# Side-chain replacements in a nanobody against sporulation initiation phosphotransferase F

The starting design is a 124-residue nanobody (VHH) modeled against sporulation initiation phosphotransferase F from Burkholderiaceae, possibly a single domain of that protein.

Target sequence: MTKRVLIADDDDDALSCLANLLTGLGHQVAQASSGVQALDVARQFAPEVVILDLGMSPMDGLSAARALRALPEGPAMLLVALTGWGQPQHHAMTQEAGFDIHLVKPVSIDQLGFILSMTQP

Starting nanobody: QVQLVESGGGLVQAGDSLRLACAASGISISDYIMGWFRQAPGKEREYIARIMGPNDAAYYADSVKGRYTISRDNAKNTAYLQMNSLKPEDTANYYCAAVRPFAGGFTPERLGYWGQGTQVTVSS

Modelled complex:
């Protein structure tokens, strides 16, 4: 089941690695290196799933999630936070920003596959 | 141990309604994303619907939008799928799933759980 997946991370190596993983699972992958770019790509790509790193600059992942939710297709998107921050207060922040799922790095292929199975255009 | 047990499947005619239930034990479903999936013979498992968050936000696959409703009763620890206007192409084994919304890292905890399924057969 092919999904349109947008991934955003300002670490180019992490971005390439995740893109290769998701492409290997059979998905269409669009990449962004910032929150601003993620919004621009989302308008054209119409992702079903968006995976955002929270530590991006200059627009952080929380701000990007709020802006994505404001898009016409935003309420239907599955928004996934992918981050090194694993404290309960961080989960509260991502929930408040509109993320559906908060994944603490590292994550496995199985975890990503399961989450992607929960979406439909 | 965690269990998800689906019930409510059966043989019905096109146009009929069915209500599936997914009774959970070993977890509190209010802390999880609950989903319904189906698998027709010879096909891959297909996502149908999910319900999540403190406001019970619900999302649906296009193939069932307008005909199916997902809900849950946290006090009974049970998720439901109301299926209306059933069609022969809705014939499948229906599974519920529970997924942790906060997971990952080095924790040994499972991301999620699957039920055993309940068969729905819709005759023309």
């Amino acid at each position: 089941m092919t999904k349109r997946v947008l991934i955003a991370d300002d670490d180019d190596d992490a971005l390439s690695c995740l893109a290769n993983l998701l492409t290997g699972l059979g998905h269409q992958v669009a990449q962004a290196s910032s929150g601003v770019q993620a919004l621009d790509v989302a308008r054209q790509f119409a992702p079903e799933v968006v995976i955002l790193d929270l530590g991006m600059s200059p627009m952080d992942g929380l701000s990007a999630a709020r802006a994505l939710r404001a898009l016409p297709e935003g309420p239907a998107m599955l928004l996934v936070a992918l981050t090194g921050w694993g404290q309960p207060q961080h989960h509260a922040m991502t929930q408040e920003a509109g993320f559906d799922i908060h994944l603490v790095k590292p994550v496995s292929i199985d975890q990503l596959g399961f989450i992607l199975s929960m979406t439909q255009p | 141990q965690v269990q998800l047990v689906e019930s409510g499947g059966g043989l019905v005619q096109a146009g009929d309604s069915l209500r599936l239930a997914c009774a959970a034990s070993g977890i509190s479903i209010s802390d999880y994303i609950m989903g319904w999936f189906r698998q027709a013979p010879g096909k891959e498992r297909e996502y149908i619907a999910r319900i999540m968050g403190p406001n019970d936000a619900a999302y649906y696959a296009d193939s069932v939008k307008g005909r199916y409703t997902i809900s849950r009763d946290n006090a009974k620890n049970t998720a439901y799928l109301q299926m209306n206007s059933l069609k022969p192409e809705d014939t499948a084994n229906y599974y519920c799933a529970a997924v942790r919304p906060f997971a990952g890292g080095f924790t040994p905890e499972r991301l999620g759980y699957w039920g055993q399924g309940t068969q729905v057969t819709v005759s023309s």

All structures and binding outcomes here are computed predictions, not measurements. Numbering is sequential along each chain and follows no antibody scheme.

The binder's CDR3 runs along a target strand, forming backbone hydrogen bonds with target His102, Val104 and Pro106. Binder Val99, Leu111 and Trp114 meet a target helix around Phe114, while framework residues Phe37 and Tyr47 cover the target's C-terminal tail. Each variant is built on the baseline, the best design so far, and every replacement is in the binder.

## 1. G112H

Binder Gly112, in CDR3, only grazes target Phe114. With G112H engineered in, the target is predicted to find the nanobody a tighter partner. His112 rests against Phe114, probably supplying ring-to-ring contact that glycine cannot, although binder Leu111 loses touch with that ring. The variant becomes the baseline.

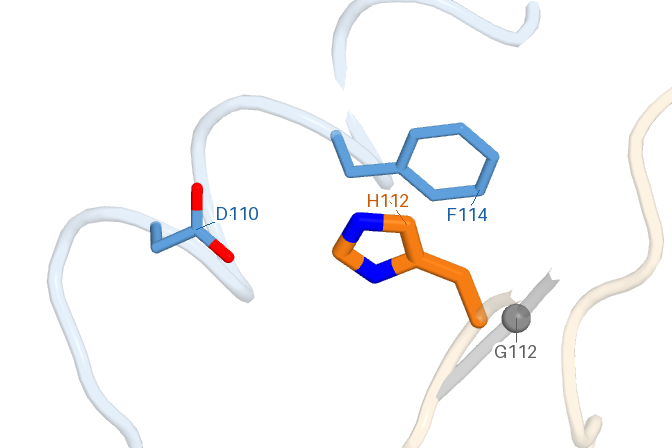
G112H near target Asp110 and Phe114, with the old side chain gray, the new one orange and target residues blue. Only one of the repeated predictions is pictured each time, with dashes for its possible hydrogen bonds; the description keeps to bonds found in a majority of the models.

## 2. P101T/F102Y

Binder Pro101 bonds through its backbone to target His102, and binder Phe102 contacts target Gly86, Gln87, His91, His102 and Val104. Compared with the baseline, the variant shows a predicted loss of affinity. Thr101 keeps the backbone bond. Tyr102 hydrogen-bonds to the Gly86 backbone but leaves Gln87 and Val104, and the binder's backbone bonds to Val104 disappear. The new bond may come at the expense of strand pairing.

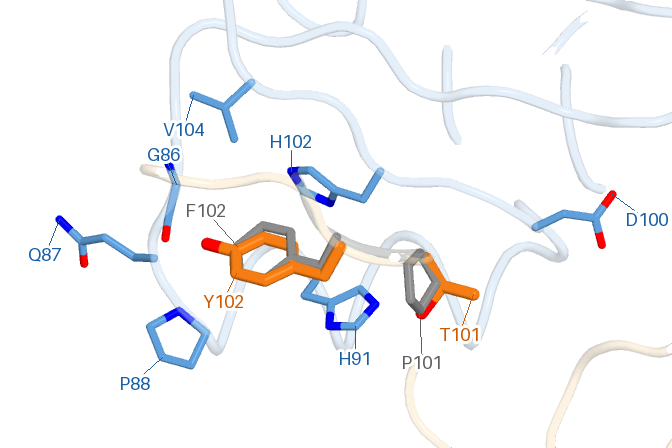
P101T/F102Y with target Gly86, His91, His102 and Val104.

## 3. F102Y/G105A

Binder Phe102 sits by target His91 and His102, and binder Gly105 makes backbone bonds to target Val104 and Pro106. Owing to F102Y/G105A, the modeled complex weakens greatly. Tyr102 again bonds to Gly86. Ala105 touches target Pro106 and Val107 but loses the Val104 bond, suggesting that even a methyl group disturbs the pairing, though tyrosine may share the cost.

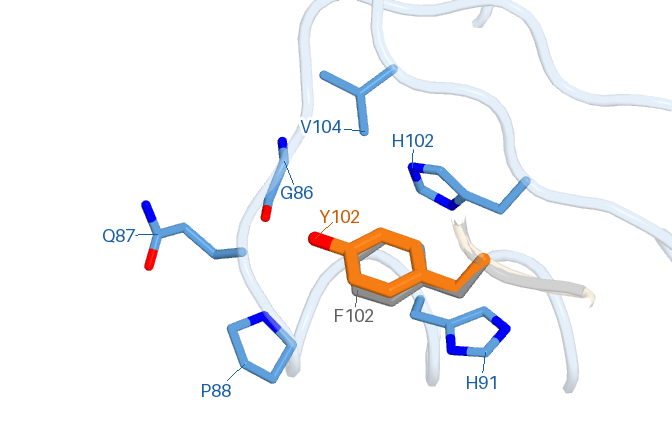
F102Y with target Gly86, Gln87, His91 and His102.

## 4. G105A/F106G

Binder Gly105 pairs with the target backbone, and binder Phe106 lies against target Pro106. Were the binder to take on G105A/F106G, the expected result would be a loss of binding. Ala105 now bonds to the backbone of target Gly86 and touches Gln87, while Gly106 has no stable partner. The loop apparently rearranges, giving up its hold around Pro106.

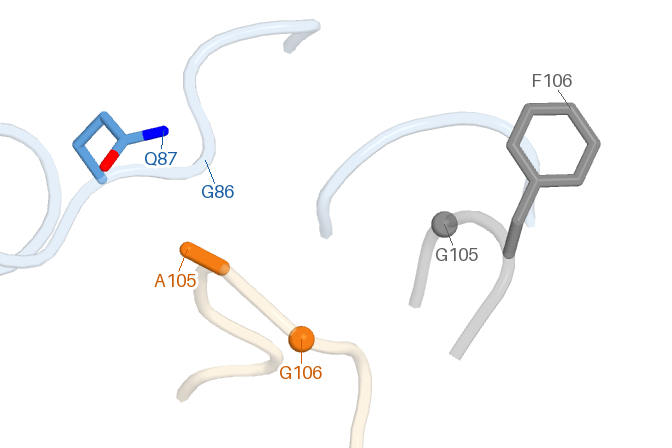
G105A/F106G near target Gly86 and Gln87, with the old binder laid onto the new pose.

## 5. F102I/G105T

Binder Phe102 reaches from the target strand to Gly86 and Gln87, while binder Gly105 bonds to target Val104 and Pro106. F102I/G105T likely gives a much poorer binder than the baseline. Ile102 retains only target His91 and His102, and Thr105 bonds to Pro106 but not Val104. Shorter reach at 102 and added bulk at 105 could both contribute.

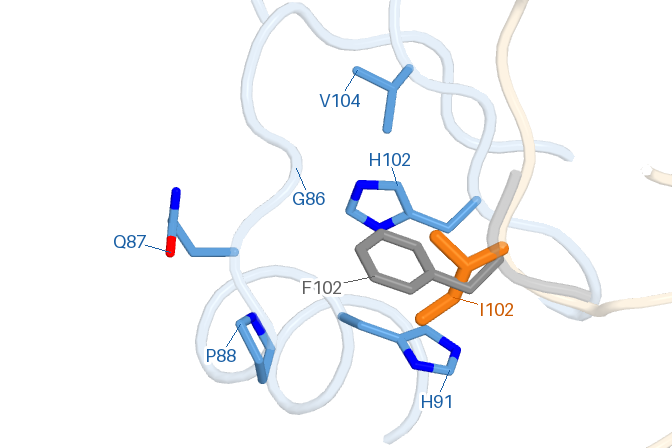
F102I with target Gly86, Gln87, His91 and His102.

## 6. M52T/P101T

Binder Met52, in CDR2, contacts target Asp100, and binder Pro101 pairs with target His102. In terms of predicted binding, M52T/P101T makes the nanobody superior to the baseline. Thr52 scarcely reaches Asp100, and Thr101 preserves the backbone bond. Binder Arg50 gains hydrogen bonds to target Thr119 and the Ala76 backbone, plus contact with Leu78. A shorter residue 52 may let Arg50 settle in, and threonine suits a strand better than proline, but neither effect is isolated. Both replacements are carried forward.

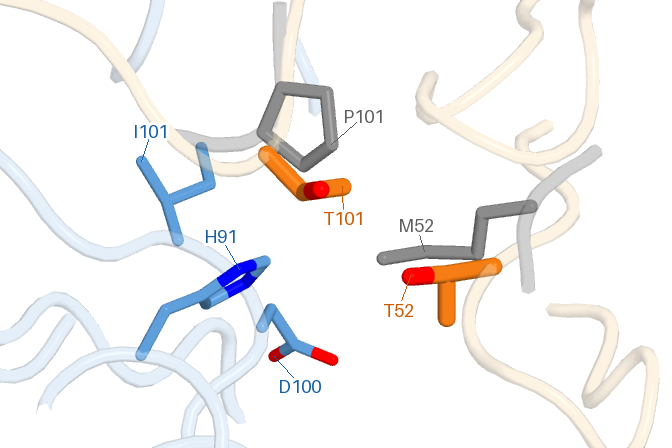
M52T/P101T with target His91, Asp100 and Ile101.

## 7. Y59A/V99S

Binder Tyr59, in CDR2, lies over target Pro75 and Ala76 and bonds to the Pro75 backbone. Binder Val99 touches target Phe114 and Met118. If Y59A/V99S is introduced, the target is expected to find the nanobody a looser partner. Ala59 makes no lasting contact, Ser99 keeps only Phe114, and binder Arg50 loses its Thr119 bond. Both smaller side chains probably leave nonpolar surface uncovered.

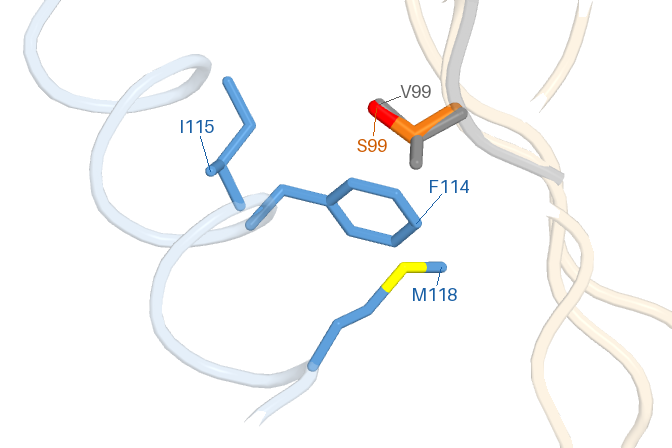
V99S with target Phe114, Ile115 and Met118.

## 8. H112G

Binder His112 rests against target Phe114. Relative to the baseline, the binder carrying H112G shows lower predicted affinity. The restored glycine only brushes Phe114. This reversal of variant 1 supports a direct contribution from the histidine side chain.

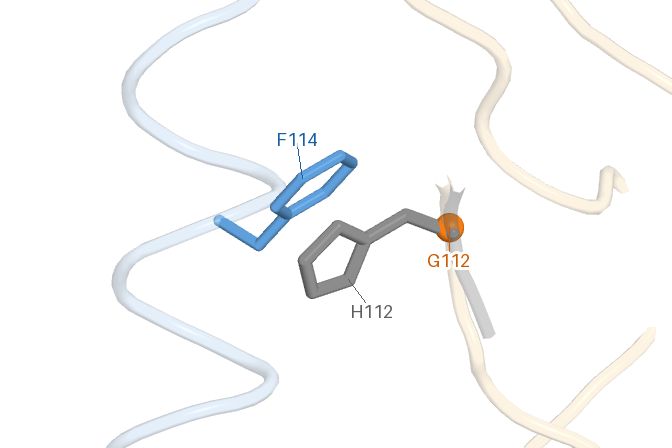
H112G beside target Phe114.

## 9. L111F

Binder Leu111 contacts Gln111 and Ile115 on the target helix. With L111F, the complex is predicted to weaken sharply. Phe111 finds no steady contact, the pose shifts, and binder Arg50 loses target Leu78, Met118 and Thr119 contacts. The ring is probably too bulky for this spot, with consequences across the interface.

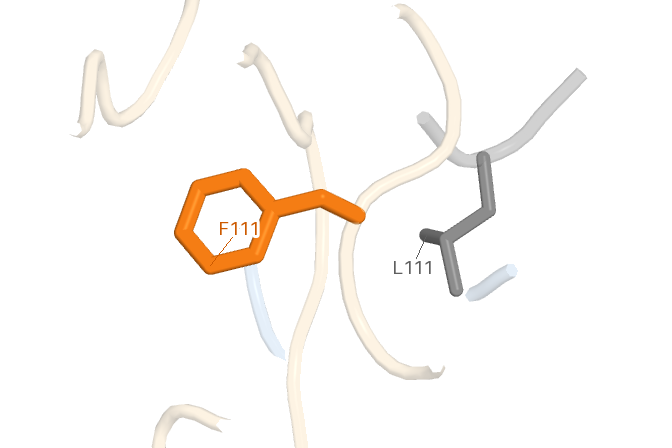
L111F, with the old binder laid onto the new pose and no target residue close enough to draw.

## 10. T101V/L111I

Binder Thr101 pairs with target His102, and binder Leu111 touches target Gln111 and Ile115. Adopting T101V/L111I would improve binding, the model predicts. Val101 keeps the backbone bond, Ile111 retains only Gln111, and binder Ala97 gains contact with target Phe114. The contacts do not clearly explain the gain, though valine, which favors strands, may suit the nonpolar surroundings. Both replacements enter the baseline.

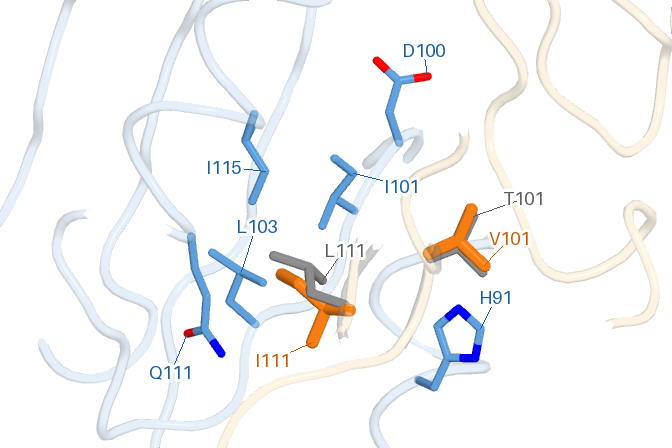
T101V/L111I with target Ile101, Leu103, Gln111 and Ile115.

## 11. I33F/T52S

Binder Ile33, in CDR1, contacts target Ile101 and Met118, while binder Thr52 skims target Asp100. I33F/T52S likely yields a far poorer binder than the baseline. Phe33 reaches target Leu78, Asp100 and Ile101 but leaves Met118, and Ser52 has no stable contact. Binder Ala97 also loses Phe114. The larger ring may unsettle a close fit, but its effect cannot be separated from the serine's.

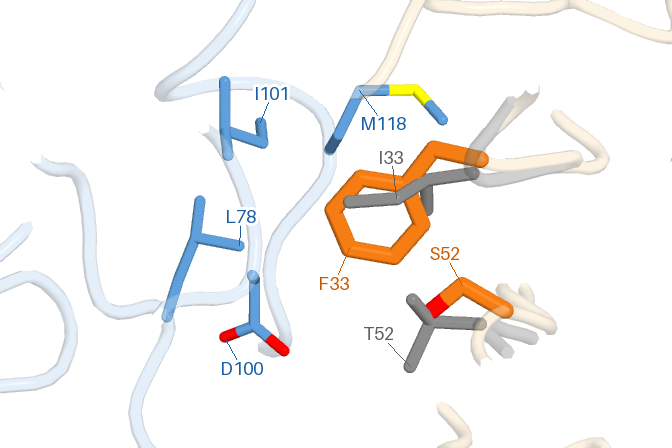
I33F/T52S with target Leu78, Asp100, Ile101 and Met118.

## 12. F102L/F106R

Binder Phe102 touches target Gly86, Gln87, His91 and His102, and binder Phe106 covers target Pro106. For binding the target, F102L/F106R presumably makes the nanobody inferior to the baseline. Leu102 keeps only the histidines, and Arg106 hardly meets Pro106. Neither seems to reproduce the broad, flat contact of a phenyl ring.

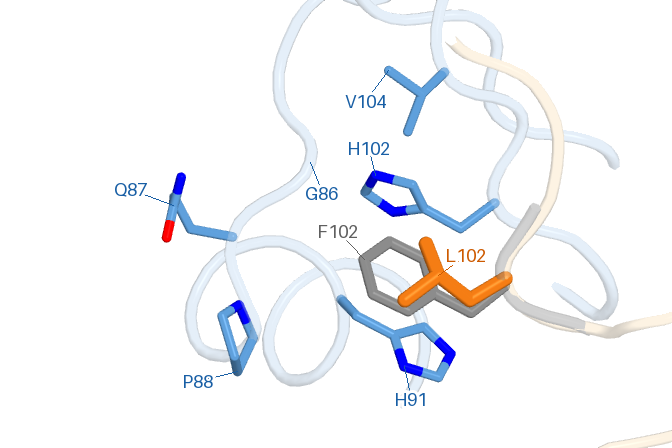
F102L with target Gly86, Gln87, His91 and His102.

## 13. G35D/V99F

Binder Gly35, in CDR1, lies just within reach of target Met118, and binder Val99 touches Met118 and Phe114. With G35D/V99F engineered in, the target is predicted to find the nanobody a far looser partner. No reliable binding arrangement emerges, so contacts cannot be assigned. A charge beside methionine and a large ring in place of valine are both plausible causes.

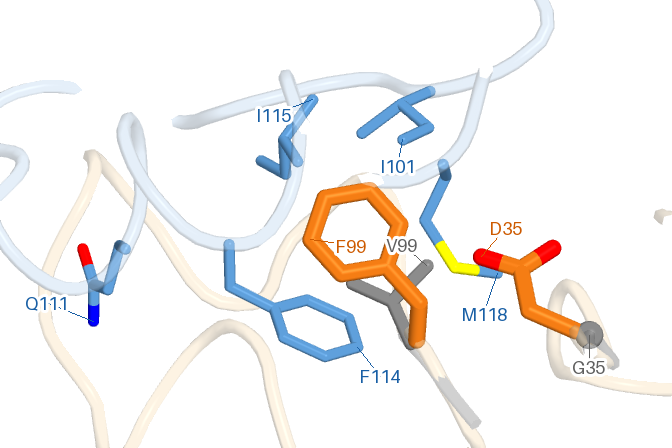
G35D/V99F near target Phe114, Ile115 and Met118, with the variant laid onto the earlier design's pose.

## 14. A98Y/F102A

Binder Ala98 lightly touches target Phe114, and binder Phe102 occupies the site by target His91 and His102. Against the baseline, the variant shows a large predicted loss of affinity. The model cannot place it with confidence. Tyrosine may crowd the base of CDR3, while alanine removes the ring at 102.

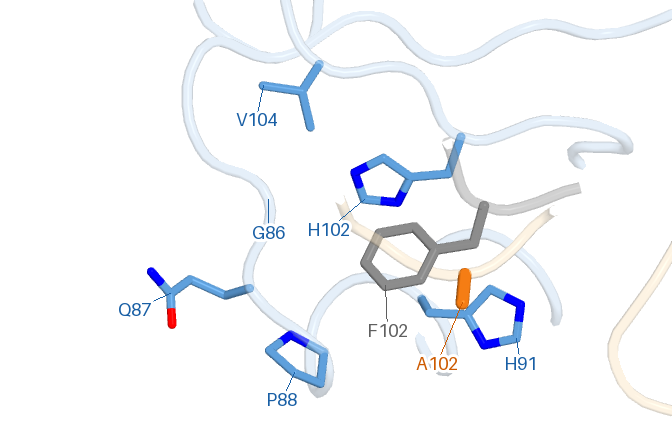
F102A with target Gly86, Gln87, His91 and His102.

## 15. R50Y/F106L

Binder Arg50 bonds to target Thr119 and the backbones of Ala76 and Met118, and touches Leu78. Binder Phe106 lies on target Pro106. Owing to R50Y/F106L, the complex is expected to weaken greatly. Its geometry is too uncertain to read. Tyrosine probably cannot reproduce arginine's hydrogen-bond network, and leucine may cover Pro106 less well.

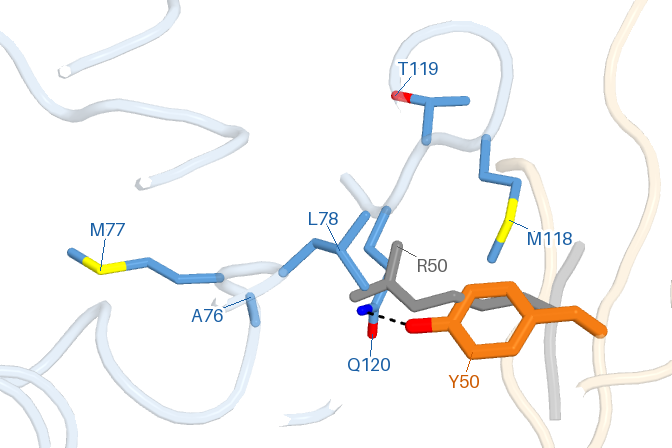
R50Y with target Ala76, Leu78, Met118 and Thr119.

## 16. F102T

Binder Phe102 spans target Gly86, Gln87, His91 and His102. Were the binder to take on F102T, the predicted result would be a large loss of binding. Thr102 retains only His91, and a new bond from binder Asp62 to target Gln120 does not compensate. This lone replacement suggests that the site needs the ring's size and nonpolar surface.

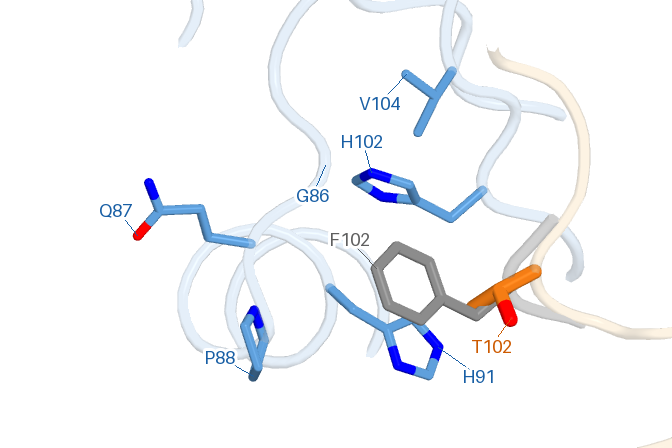
F102T with target Gly86, Gln87, His91 and His102.

## The final design and what the target favors

The best design is variant 10, which carries M52T/P101V/L111I/G112H relative to the start. It is predicted to bind far better than the starting nanobody, with a confidently modeled interface.

Final nanobody: QVQLVESGGGLVQAGDSLRLACAASGISISDYIMGWFRQAPGKEREYIARITGPNDAAYYADSVKGRYTISRDNAKNTAYLQMNSLKPEDTANYYCAAVRVFAGGFTPERIHYWGQGTQVTVSS

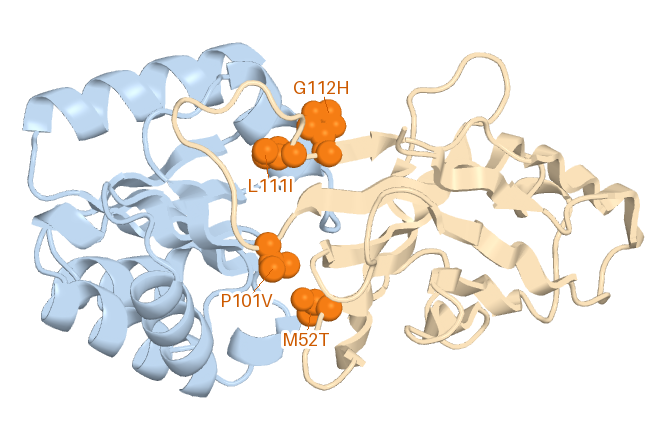
The final complex, with the target pale blue, the binder pale orange and side chains that differ from the start as orange spheres.

The predictions favor a CDR3 that pairs its backbone with target His102, Val104 and Pro106. Along that stretch, the preferred binder residues are valine at 101, phenylalanine at 102 beside target His91, glycine at 105 and phenylalanine at 106. Every variant altering 102, 105 or 106 fares worse, although only F102T is tested alone.

Around target Phe114 and Met118, the models favor histidine at binder position 112 and compact aliphatic residues at 33, 99 and 111, alongside framework Phe37, Tyr47 and Trp114. In CDR2, Arg50 and Tyr59 supply hydrogen bonds to the target backbone, with threonine at 52 in the best design.

The clearest things to avoid are phenylalanine at binder position 111 and a small polar residue at 102. Paired replacements also argue, less directly, against a side chain at 105, a charge at 35, loss of Arg50 or Tyr59, and aromatic bulk at 33, 98 or 99.